Engineer: The target is an antibiotic biosynthesis monooxygenase from Bacillales: MFISQACFEGDKIIEHKIITKLQKTMKETIDVEGLLSTDCWLKENKDRVEYVFVAKWKSKDHFKKWVSREEHVEEHKEMNKQKKQGSQEEVKINKTLRQYELVDLSSL

The starting nanobody is: QVQLVESGGALVQPGGSLRLSCAASGFTFIIFTSRWYRQAPGKEREWVAGMLNINGQTSYEDSVKGRFTISRDDARNTVYLQMNSLKPEDTAVYYCNVTAEGPYWGQGTQVTVSS

Folding the sequences together gives this model.
Amino acid sequence: MFISQACFEGDKIIEHKIITKLQKTMKETIDVEGLLSTDCWLKENKDRVEYVFVAKWKSKDHFKKWVSREEHVEEHKEMNKQKKQGSQEEVKINKTLRQYELVDLSSL
Amino acid sequence: QVQLVESGGALVQPGGSLRLSCAASGFTFIIFTSRWYRQAPGKEREWVAGMLNINGQTSYEDSVKGRFTISRDDARNTVYLQMNSLKPEDTAVYYCNVTAEGPYWGQGTQVTVSS
């Protein structure tokens, strides 16, 4: 069993942009092969929000297949980001990806 | 059209309780987060409490933890802030904020804690 986390962090002013991204991710994970469950958590401070989209996968290979689609989407986003960098006024969403293997503590 | 209307602000003694309400109307989009902010005279607006509407997950600023509770009544489309053990430093205008397709703010309700 394999765990993936997509963390989206930013200023509360741009929270609606983070929510838009999460809604897209939720739609893209409907009926995905090998996806067992998803969850989303919020950590909130005075000025910042951090959303964590957590997915459980049957295997790392199922996750890799899904990530290959996400990398293609990121290429398109990178092209659009380059166009927007000319404005230099965009508030940034910080994205972090983390991956974990399930450890059976009873086997230790 | 889209409206957020706060109510329930009043003058109370230290140690007292109040429940603030924020009635939402006219929204055609899903409300994803609901928050309370407050602003004391001469200070910046500060976040007090928040809730993720889909699962009810809540969070609080440190100075109000254990005293304030954010909640929602889906039937009335209303967000509440239950304020217990009120202190003079809780005196402020309290603002309701929601996030749907963008951010929305109410006009505020005055809370005064004074002996």

Analyst: All structures and binding effects here are computed by a model, not measured.

Engineer: Numbering each chain sequentially, if we make p.Thr33Val in the binder's CDR1, do we lose affinity?

Analyst: No, predicted affinity rises sharply, making this the running best. The starting design has no reliable placement, whereas the mutant docks with Val33 grazing target Glu15, Ile19, Leu42 and Tyr51. Replacing a hydroxyl with a methyl probably suits this largely hydrophobic patch.

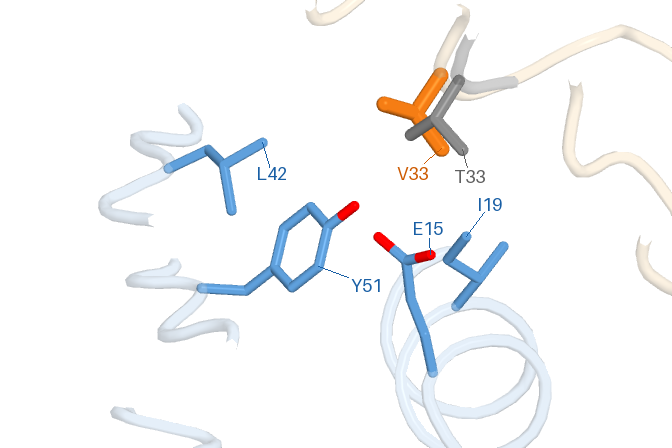
p.Thr33Val with target Glu15, Ile19, Leu42 and Tyr51, showing the old side chain gray, the new orange and target residues blue. In every panel, a dashed line is a polar contact in that particular model; the text follows the consensus of the predictions, so the two can differ.

Engineer: Would p.Phe32Tyr/p.Arg35His disrupt binding?

Analyst: Yes, predicted binding is severely disrupted. In CDR1, Phe32 rests against target Ile19, Leu22, Gln23 and Tyr51, while Arg35 forms salt bridges with target Glu15 and Glu44. The mutant cannot be placed reliably. A shorter, mostly neutral histidine may forfeit those bridges, though the two mutations aren't separated here.

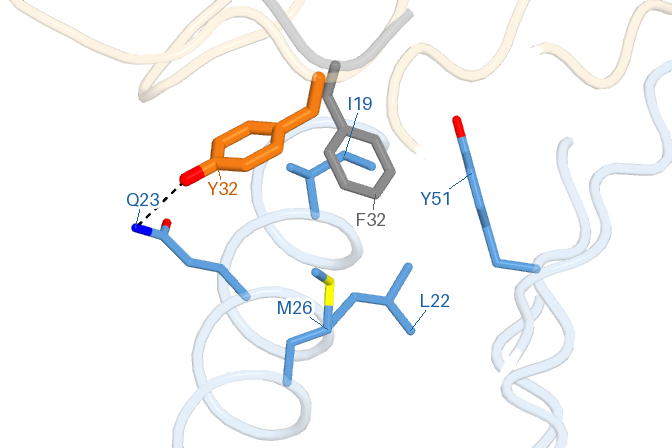
p.Phe32Tyr with target Ile19, Leu22, Gln23, Met26 and Tyr51.

Engineer: Is p.Ile30Pro/p.Val33Thr likely to hurt the interaction?

Analyst: Yes, it is predicted to hurt. In CDR1, Pro30 loses isoleucine's light touch on target Gln23. Thr33 still brushes target Glu15, Ile19 and Tyr51, but no longer Leu42. Either the restored hydroxyl or proline's constrained backbone could be responsible.

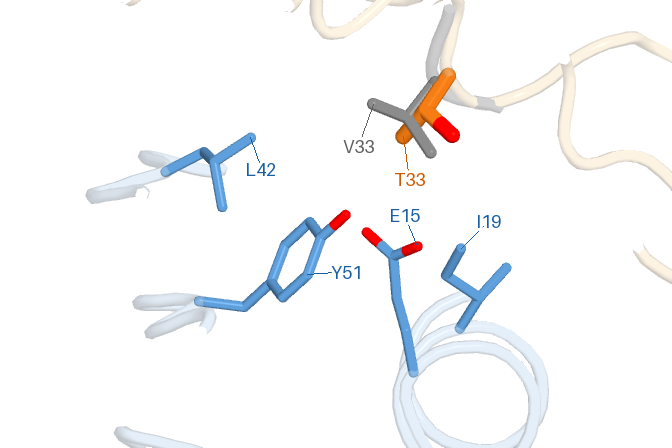
p.Val33Thr with target Glu15, Ile19, Leu42 and Tyr51.

Engineer: If we make p.Ile30Thr/p.Gly50Val/p.Leu52Gly/p.Asn55Phe, do we lose affinity?

Analyst: Yes, predicted affinity falls steeply, with no convincing complex. Binder Ile30 and Gly50 only skim the target, but CDR2's Leu52 lies against target Cys40 and Trp41, and Asn55 hydrogen-bonds to that cysteine's backbone. Glycine removes the packing side chain and phenylalanine's ring cannot make that bond, both plausible costs.

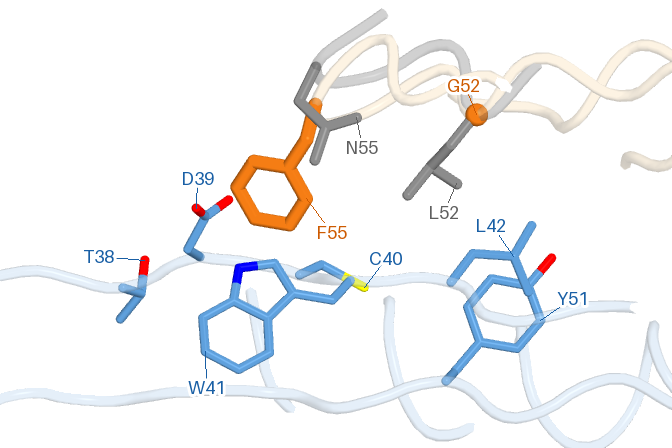
p.Asn55Phe/p.Leu52Gly overlaid on the earlier pose, with target Asp39, Cys40, Trp41 and Leu42.

Engineer: Would p.Thr99Arg in CDR3 disrupt binding?

Analyst: Yes, modelled binding weakens. Thr99 packs against target His16 and Ile19. Arginine keeps the Ile19 contact, loses His16 and forms a salt bridge with target Glu15, while binder Gln57 gains packing against target Trp41. These contacts don't readily explain the decline.

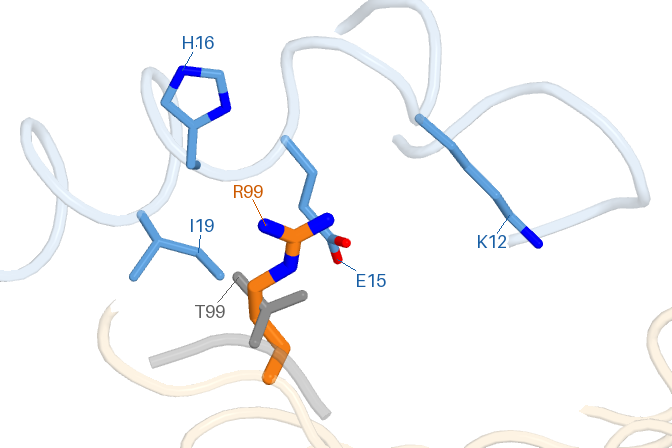
p.Thr99Arg with target Lys12, Glu15, His16 and Ile19.

Engineer: Could you tell me whether p.Arg35Lys/p.Asn55Leu/p.Ser59Asn/p.Thr99Tyr is likely to hurt?

Analyst: Yes, it is predicted to hurt badly, leaving no dependable placement. Binder Arg35's salt bridges, Asn55's bond to target Cys40, Ser59's hydrogen bond to target Glu44 and Thr99's packing are all at stake. Polar contacts need precise reach and direction, so disturbing several together may be too much.

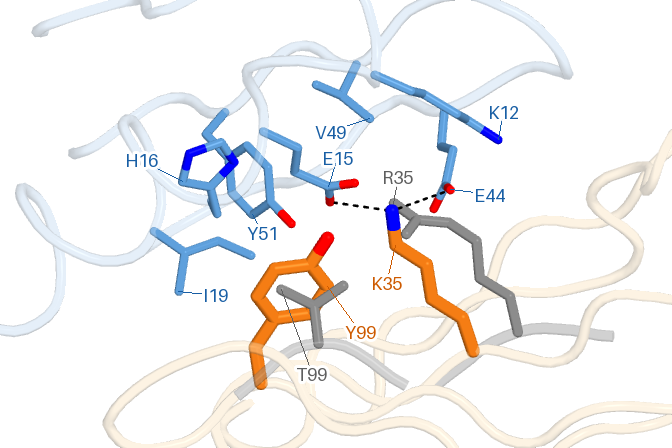
p.Arg35Lys/p.Thr99Tyr with target Glu15, His16, Ile19 and Glu44.

Engineer: If we make p.Phe29Trp/p.Ala100Gly, do we lose affinity?

Analyst: No, we gain predicted affinity, and this becomes the running best. Neither aromatic at CDR1 position 29 makes a lasting target contact. In CDR3, Ala100 grazes target Ile19 and Gly100 also grazes His16, while binder Thr99 loses its packing against both. Glycine may let the loop settle differently, but neither mutation is isolated.

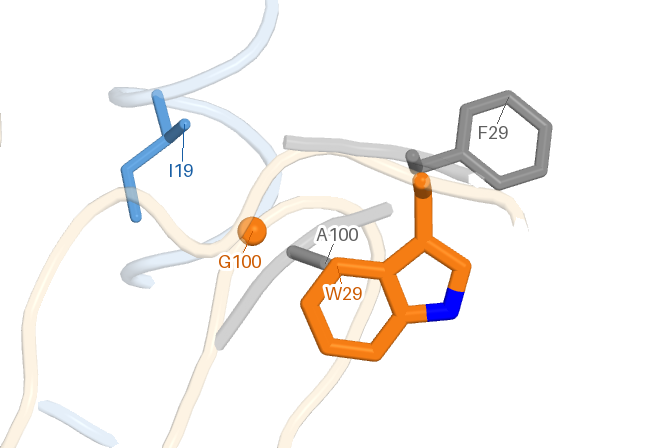
p.Ala100Gly/p.Phe29Trp with target Ile19.

Engineer: Would p.Trp29Phe/p.Val33Thr/p.Asn53Ser/p.Gly100Ala disrupt binding?

Analyst: Yes, severely, in the prediction. This is the starting sequence except at CDR2 position 53, where asparagine has no consistent target contact, and it likewise fails to dock convincingly. The light contacts of binder Val33 and Gly100 around target Ile19 may matter more than they appear to.

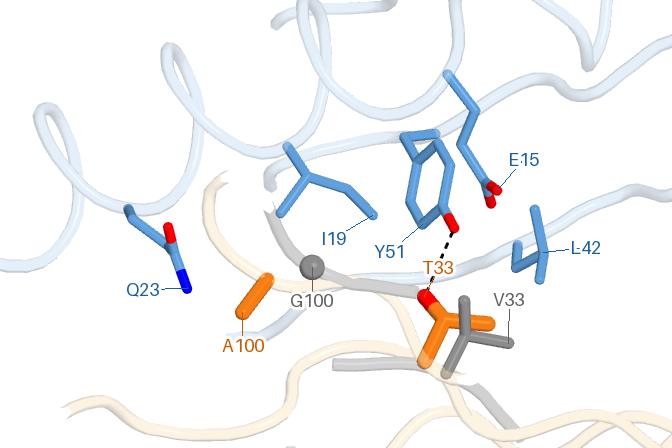
p.Val33Thr/p.Gly100Ala with target Ile19, Gln23, Leu42 and Tyr51.

Engineer: Is p.Gln57Ser/p.Gly100Ala likely to hurt the interaction?

Analyst: Yes, the computed interaction weakens. CDR2's Gln57 packs against target Leu42 and hydrogen-bonds to its backbone; serine, probably too short, does neither. Ala100 brushes target Ile19 and Gln23 rather than His16 and Ile19. The binder's own Glu44 also loses a salt bridge to target Lys46, and new contacts from binder Ile30, Phe32 and Thr99 apparently don't compensate.

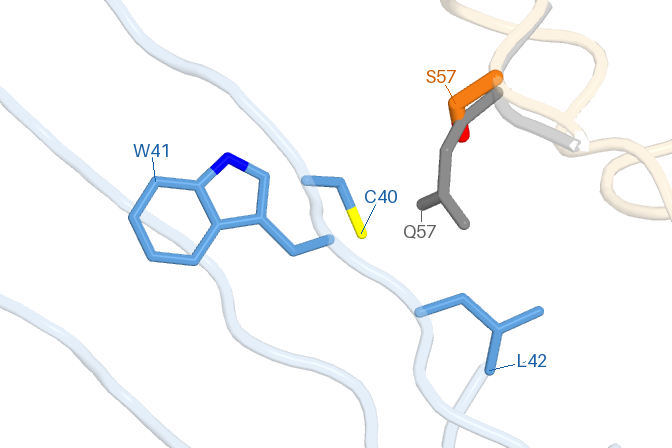
p.Gln57Ser with target Cys40, Trp41 and Leu42.

Engineer: If we make p.Phe32Tyr/p.Gln57Asn/p.Thr99Arg/p.Pro103Gln, do we lose affinity?

Analyst: No, predicted affinity improves, giving a new running best. Tyr32 gives up phenylalanine's packing, but binder Ile30 now lies against target Met26 and Lys27, its backbone hydrogen-bonded to Gln23. Asn57 keeps the bond to target Leu42, and Arg99 presses against target Glu15 and Ile19, which threonine only skims. CDR3 position 103 has no lasting contact either way, and bonds to target Lys12 and Lys46 disappear.

No single mutation earns the credit. Since p.Thr99Arg alone hurts an earlier design, its effect may depend on its neighbours.

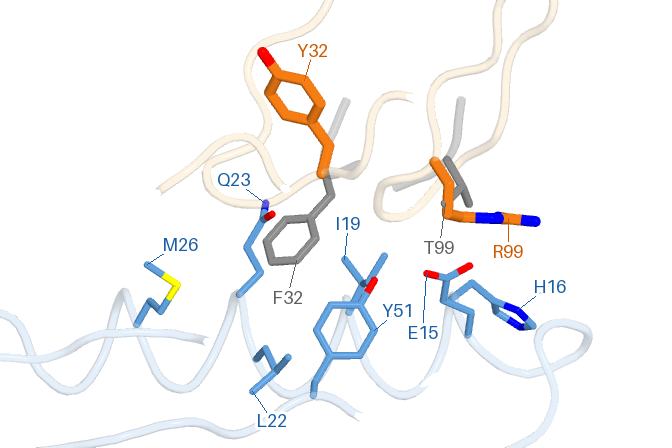
p.Phe32Tyr/p.Thr99Arg with target Glu15, Ile19, Gln23, Met26 and Tyr51.

Engineer: Would p.Ser59Ala disrupt binding?

Analyst: Yes, predicted binding drops sharply, and the placement becomes uncertain. Ser59 in CDR2 sits against target Glu44, and alanine removes only its hydroxyl. A small polar group seems to suit that carboxylate, although the running best shows no hydrogen bond between them.

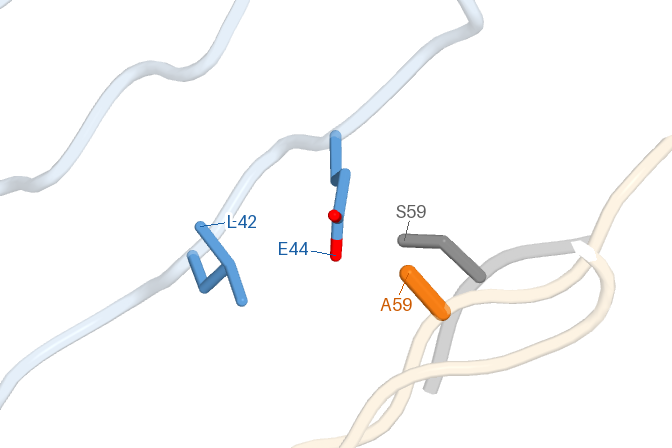
p.Ser59Ala with target Leu42 and Glu44.

Engineer: Could you tell me whether p.Ile30Leu is likely to hurt?

Analyst: Yes, it is expected to hurt greatly, with no reliable docking. Ile30 meets target Gln23, Met26 and Lys27 along a helix. Leucine is similarly hydrophobic but branches farther from the backbone, suggesting that shape matters here.

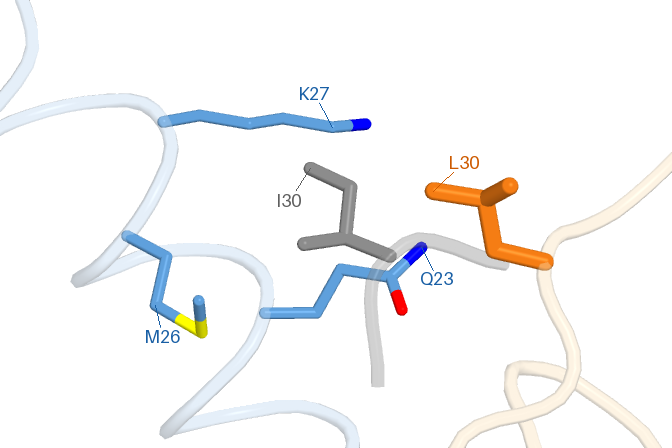
p.Ile30Leu overlaid on the earlier pose, with target Gln23, Met26 and Lys27.

Engineer: If we make p.Ile30Leu/p.Asn57Thr, do we lose affinity?

Analyst: Yes, predicted affinity plunges, again without a convincing complex. Threonine might miss Asn57's bond to the backbone of target Leu42, but p.Ile30Leu is already very damaging alone, so this says little about position 57.

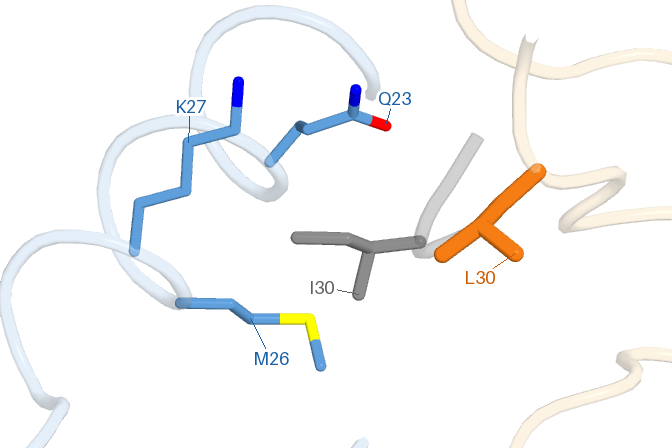
p.Ile30Leu superimposed on the earlier pose, beside target Gln23, Met26 and Lys27.

Engineer: Would p.Ile30Val/p.Val33Ile/p.Ser59Pro/p.Glu101Asp disrupt binding?

Analyst: Yes, modelled binding is badly disrupted, with no settled placement. In the running best, Val33 nestles against target Leu42 and Tyr51, and CDR3's Glu101 against target Thr20 and Gln23. The mutant shortens binder residues 30 and 101, enlarges 33 and removes the hydroxyl at 59. Any of these could spoil the fit.

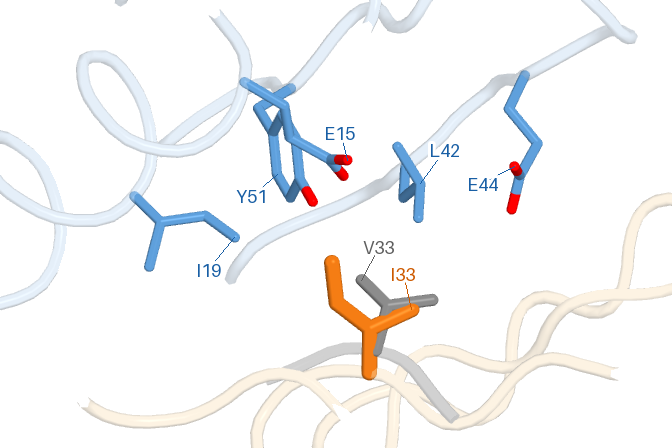
p.Val33Ile overlaid on the earlier pose, with target Ile19, Leu42 and Tyr51.

Engineer: Is p.Ile30Asn/p.Val33Tyr/p.Asn57Asp/p.Arg99Lys likely to hurt the interaction?

Analyst: Yes, the predicted loss is large, and docking is unreliable. Asn30 offers a polar group where isoleucine meets target Met26, and Tyr33 may crowd target Leu42 and Tyr51. Asp57's side chain cannot donate a hydrogen bond, while Lys99 lacks arginine's broad tip for meeting target Glu15 and Ile19. Their individual effects are unresolved.

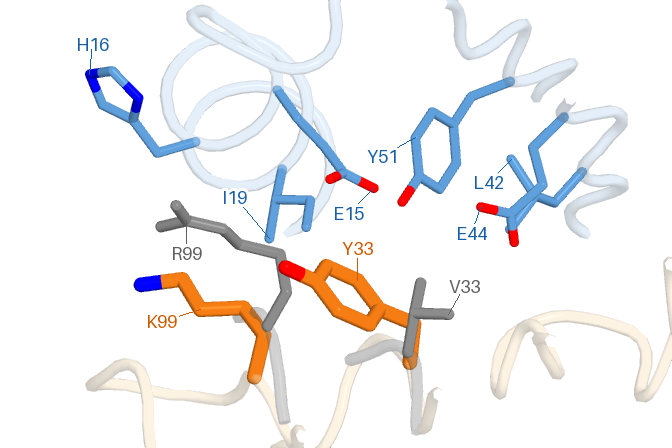
p.Val33Tyr/p.Arg99Lys overlaid on the earlier pose, with target Glu15, Ile19, Leu42 and Tyr51.

Engineer: If we make p.Arg35Lys/p.Glu101Asp, do we lose affinity?

Analyst: Yes, computed affinity falls steeply, and no trustworthy placement remains despite both charges being preserved. Lysine may not span target Glu15 and Glu44 as arginine does, or aspartate may fall short of target Thr20 and Gln23.

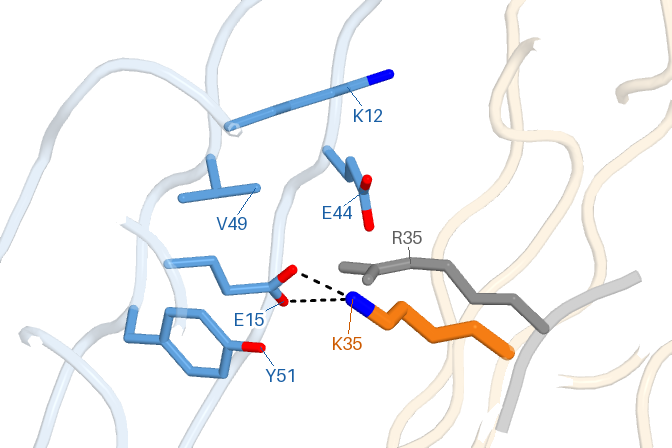
p.Arg35Lys with target Lys12, Glu15 and Glu44.

Engineer: Which design is best overall?

Analyst: The one carrying p.Phe29Trp/p.Phe32Tyr/p.Thr33Val/p.Gln57Asn/p.Thr99Arg/p.Ala100Gly/p.Pro103Gln. It is predicted to bind far better than the start, with moderate confidence in its interface. Its sequence is: QVQLVESGGALVQPGGSLRLSCAASGFTWIIYVSRWYRQAPGKEREWVAGMLNINGNTSYEDSVKGRFTISRDDARNTVYLQMNSLKPEDTAVYYCNVRGEGQYWGQGTQVTVSS

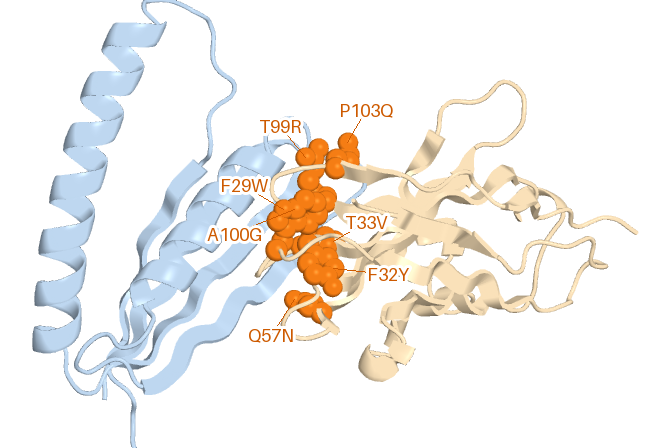
The final complex, target pale blue and binder pale orange, with side chains that differ from the start as orange spheres.

Engineer: What does this target want from a binder?

Analyst: The predictions favor closely fitted hydrophobic side chains in CDR1: Ile30 against target Met26 and Lys27, Ile31 between the target's helix and strands, and Val33 against target Leu42 and Tyr51. Along the strands, they favor binder Leu52 for packing, with Asn55 and an amide at 57 bonding to the target backbone. Target Glu44 is met by binder Arg35, Ser59 and framework Trp47, with the arginine also bridging to target Glu15. In CDR3, long Arg99 and Glu101 side chains flank Gly100 and lie against the helix.

The clearest things to avoid are threonine at binder position 33, leucine at 30 and alanine at 59. Combined mutants also caution against replacing Arg35, enlarging Val33 or shortening Glu101. In these predictions, preserving charge or hydrophobicity is not enough when shape and reach change.